How does a small protein grip a helical surface where leucine, methionine and aromatic rings lie among polar and charged groups? It has to cover the greasy side chains while leaving the polar ones with water or a hydrogen-bonding partner. That is the problem posed by the AraC/XylS-type helix-turn-helix domain of the Escherichia coli urease operon transcriptional activator.

The target: QAITHLITQEPQKKWHLDDVAKALFTTPSTLRRHLNREGVSFRQLLLDVRMGMALNYLTFSNYSVFQISHRCGFGSNAYFCDVFKRKYNMTPSQFRLQ

The starting 92-residue minibinder: DDEIEVIGIRLEKYKNVTFKEHVKILKAANKIVKKAAKKFGQPLQLLGLYFTKSGAMVLMARVENPKSPELTEKIGKDIEKNLKKAADKVLA

Every structure and binding effect here is computed, and none is measured. Each design mutates the parent sequence, the best one so far, and its mutations carry forward only if it becomes the new parent.

## Design 1

N30->Q lengthens a residue in the binder's first helix that rests against target F60, while Q42->N shortens a loop residue with no lasting target contact. Predicted binding is essentially unchanged. Q30 still meets F60, so the extra methylene seems to add little.

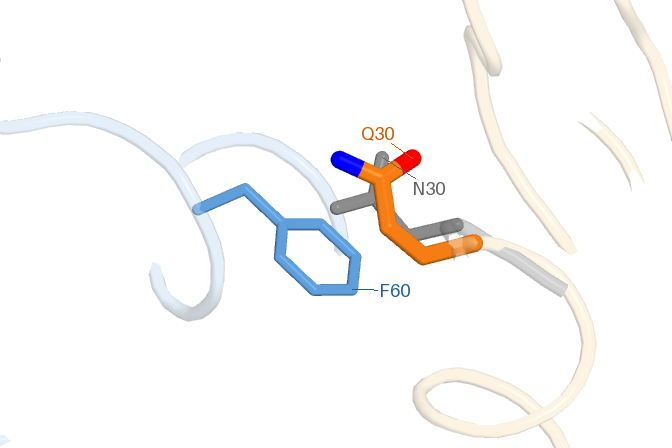
N30->Q beside target F60, with the old side chain gray, the new one orange and target residues blue. The close-ups each come from a single predicted structure, whose polar contacts are dashed; some don't hold up in repeat predictions, and the text doesn't count them.

## Design 2

N30->E puts a charge beside target F60, accompanied by N16->T in a loop and A61->Y in the third strand, both off the interface. The trio is predicted to be harmless, without helping. E30 retains F60, and binder R10 gains a salt bridge to target E38, perhaps offset by lost packing on target T8.

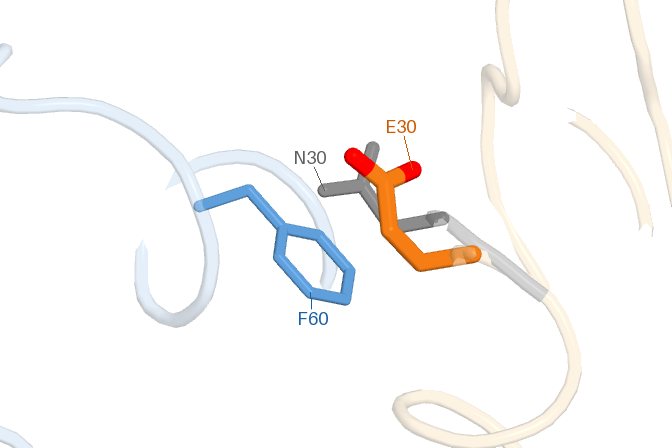
N30->E next to target F60.

## Design 3

F19->W enlarges a first-helix residue nestled among target L55, Y88, M90 and F95. Predicted binding is weaker. Tryptophan reaches target Q98 but loses L55, and the binder's strands let go of target T8. The indole is probably too bulky to sit as phenylalanine does.

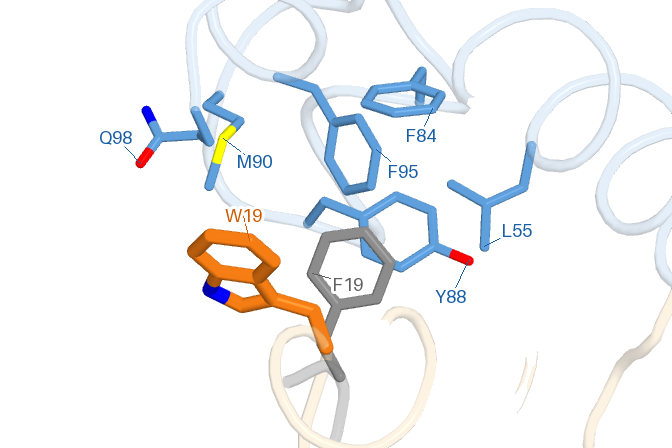
F19->W among target L55, F84, Y88, M90, F95 and Q98.

## Design 4

F19->L puts a smaller side chain in that hydrophobic cluster. T52->S in the second strand and D78->E in the second helix replace residues without persistent contacts. The modelled interface improves slightly, and this becomes the parent sequence. L19 keeps phenylalanine's partners, and S52 grazes target D48. Leucine may fit more comfortably, though its effect is not isolated.

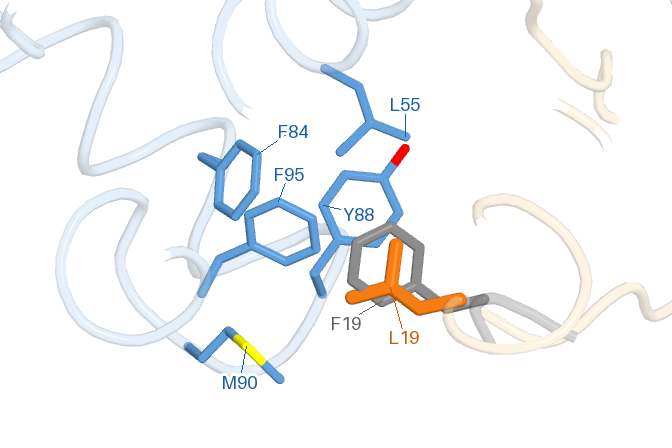
F19->L among target L55, F84, Y88, M90 and F95.

## Design 5

L19->Y returns a ring to the cluster. I9->S changes a first-strand residue that brushes target Q1, and M60->V shortens a third-strand residue lying across target T4, T8 and V49. Together they are predicted to destabilize the complex. Y19 hydrogen-bonds to target Q98 but, like tryptophan, loses L55, while V60 hardly reaches T4 and T8. Either loss of packing could be responsible.

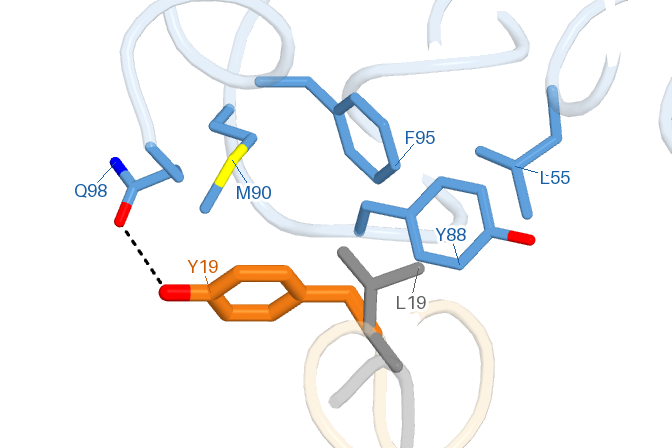
L19->Y with target L55, Y88, M90, F95 and Q98.

## Design 6

M60->F places a ring where methionine covers target T4, T8 and V49, and E5->S trims a first-strand residue skimming target Q9. Predicted binding stays about level. Phenylalanine keeps methionine's partners and adds target M53, while S5 grazes target H5. Position 60 apparently has room for a larger hydrophobe.

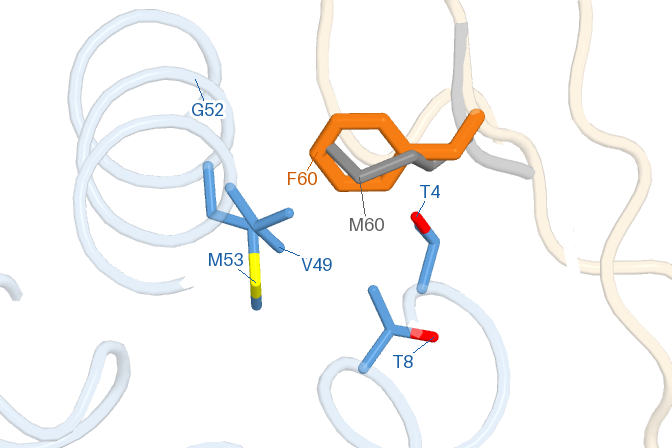
M60->F against target T4, T8, V49, G52 and M53.

## Design 7

S52->T restores the original threonine where serine lightly touches target D48. Predicted binding is probably reduced. The D48 contact remains faint, but binder M60 loses target V49. The added methyl may nudge the sheet, hinting that serine contributes to the gain in design 4.

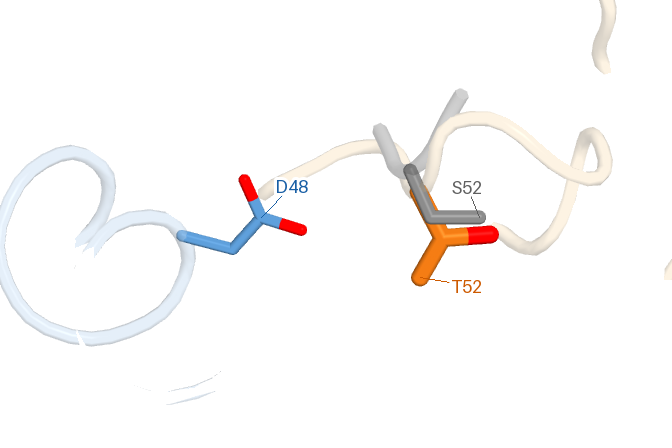
S52->T near target D48.

## Design 8

G48->W adds bulk in the second strand, where glycine just brushes target G52, M53 and N56. M60->H makes the residue over target T4, T8 and V49 more polar. The modelled interface deteriorates sharply. W48 takes over methionine's partners, H60 meets only target T4 and H5, and binder L46 loses its backbone hydrogen bond to N56. Tryptophan plausibly wedges the sheet away, though histidine may share the blame.

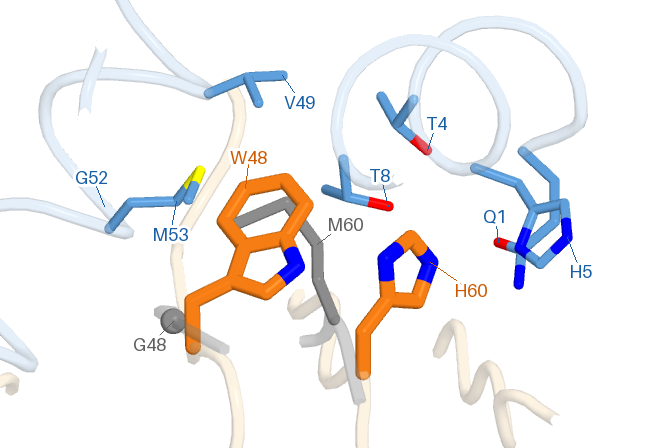
G48->W and M60->H with target Q1, T4, H5, T8, V49, G52 and M53.

## Design 9

I7->L alters a first-strand residue in glancing contact with target H5, and R62->P a third-strand residue with no regular partner. Predicted binding is much the same. Neither new residue engages the target, which may explain the tolerance.

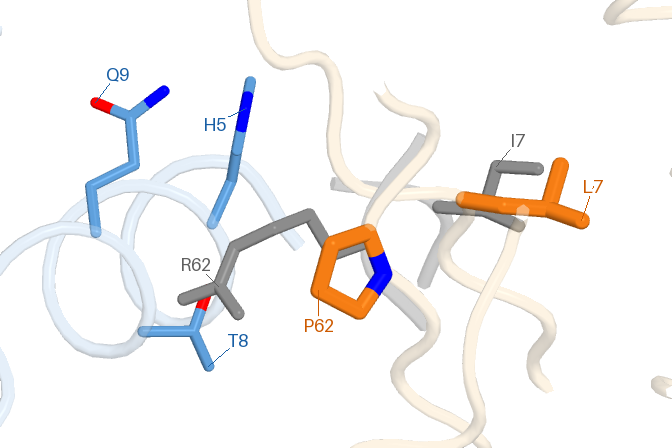
I7->L and R62->P, with target H5, T8 and Q9.

## Design 10

L19->F restores phenylalanine to the hydrophobic cluster, while Y50->N removes a second-strand ring lying on target D48 and V49. The pair is predicted to be harmful. F19 keeps leucine's partners, and N50 trades packing for hydrogen bonds to the backbone of target D48 and G52. Binder L47 also loses its backbone bond to target N56, which may matter alongside the reversal at 19.

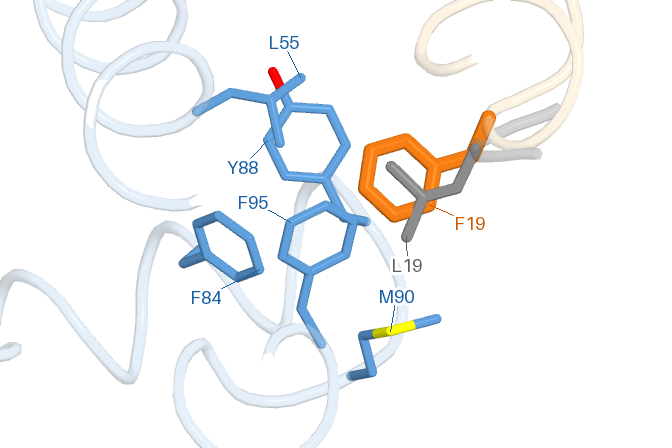
L19->F among target L55, F84, Y88, M90 and F95.

## Design 11

G8->E replaces a first-strand glycine whose backbone bonds to target H5. Y50->S removes the ring on target D48 and V49, and M60->F adds one over target T4, T8 and V49. Predicted binding is roughly unchanged. E8 hydrogen-bonds to T4 and the backbone of target Q1, S50 makes only faint contacts, and phenylalanine covers T4 and V49. Gains and losses may cancel.

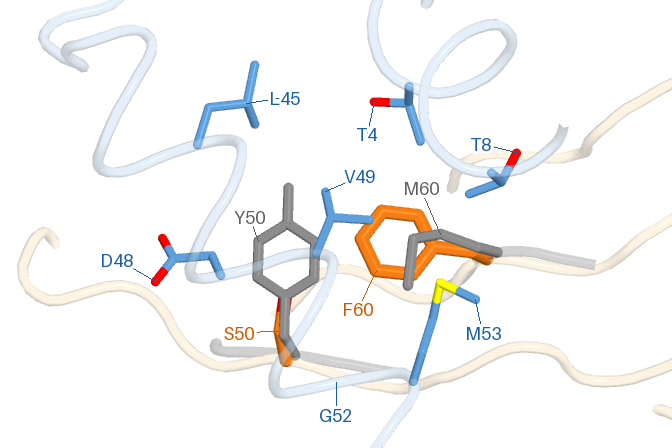
M60->F and Y50->S with target T4, T8, L45, D48, V49, G52 and M53.

## Design 12

I9->T makes the first-strand residue that brushes target Q1 smaller and more polar. Predicted binding is stronger, giving a new parent sequence. T9 has no lasting contact, so its own interactions do not explain the gain. Binder V23 now reaches target L55 and binder Y50 reaches target L45, suggesting a subtle reseating.

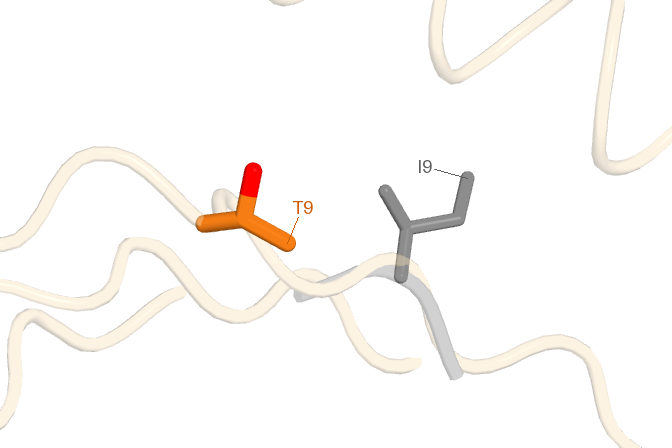
I9->T, with the old binder overlaid on the new pose and no target residue near enough to draw.

## Design 13

E5->S shortens a residue now grazing target H5, and N30->V changes the neighbor of target F60. L46->Y enlarges a second-strand residue whose backbone bonds to target N56. Predicted binding is far weaker. V30 still meets F60 and S5 has no steady partner, while Y46 leans on N56 without the hydrogen bond. Losing that bond is a plausible cause, as in design 8, although no mutation is tested alone.

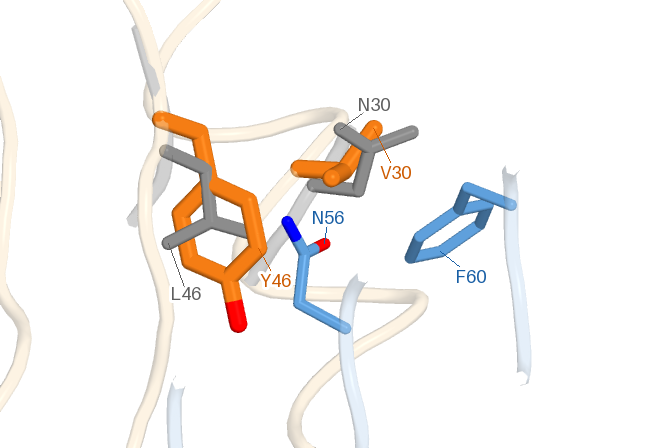
L46->Y and N30->V beside target N56 and F60.

## Design 14

Q42->N in a loop and A61->Y in the third strand revisit positions without stable target contacts. They are predicted to be slightly helpful, and both are kept. Neither new side chain engages the target. Binder L46 gains packing on target F60, but the contacts do not reveal why.

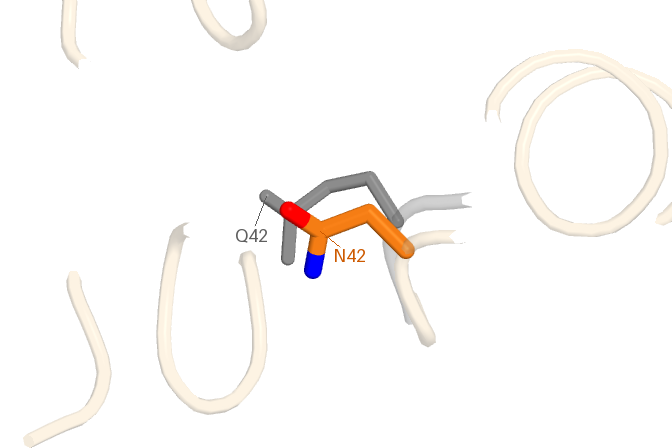
Q42->N, with no target residue close enough to show.

## What the target wants

Design 14 is the best overall, carrying I9->T, F19->L, Q42->N, T52->S, A61->Y and D78->E. Its predicted binding is far stronger than that of the starting design, and its interface is modelled with confidence.

The final sequence: DDEIEVIGTRLEKYKNVTLKEHVKILKAANKIVKKAAKKFGNPLQLLGLYFSKSGAMVLMYRVENPKSPELTEKIGKEIEKNLKKAADKVLA

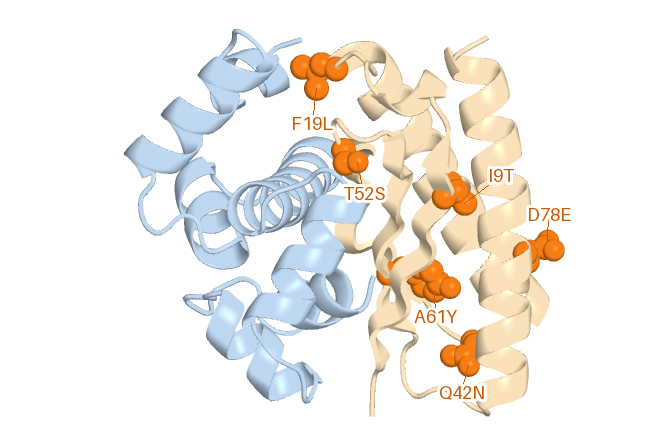
The final complex, with the target pale blue, the binder pale orange and mutated side chains as orange spheres.

The predictions favor a binder helix that lays L19, H22, V23, L26, K27 and N30 across target L55, T59, F60, Y88, M90 and F95. Position 19 suits a moderate hydrophobe that keeps hold of L55, which tryptophan and tyrosine do not. Position 30 accepts several polar side chains.

On the binder's sheet, they favor backbone hydrogen bonds from L46 and L47 to target N56, with glycine retained at 48 and methionine or phenylalanine at 60 covering target T4 and V49. Binder Y50 spans target T4, L45, D48 and V49, though serine is tolerated there alongside other changes. At the edges, binder I4 and V6 meet target H5, binder R10 pairs with target E38, and small polar residues suit positions 9 and 52.

The models argue against bulky rings at binder positions 46 and 48, and against valine or histidine at 60, although each appears only in combination. Above all, they favor preserving the backbone bonds to target N56 over adding side-chain contacts at their expense.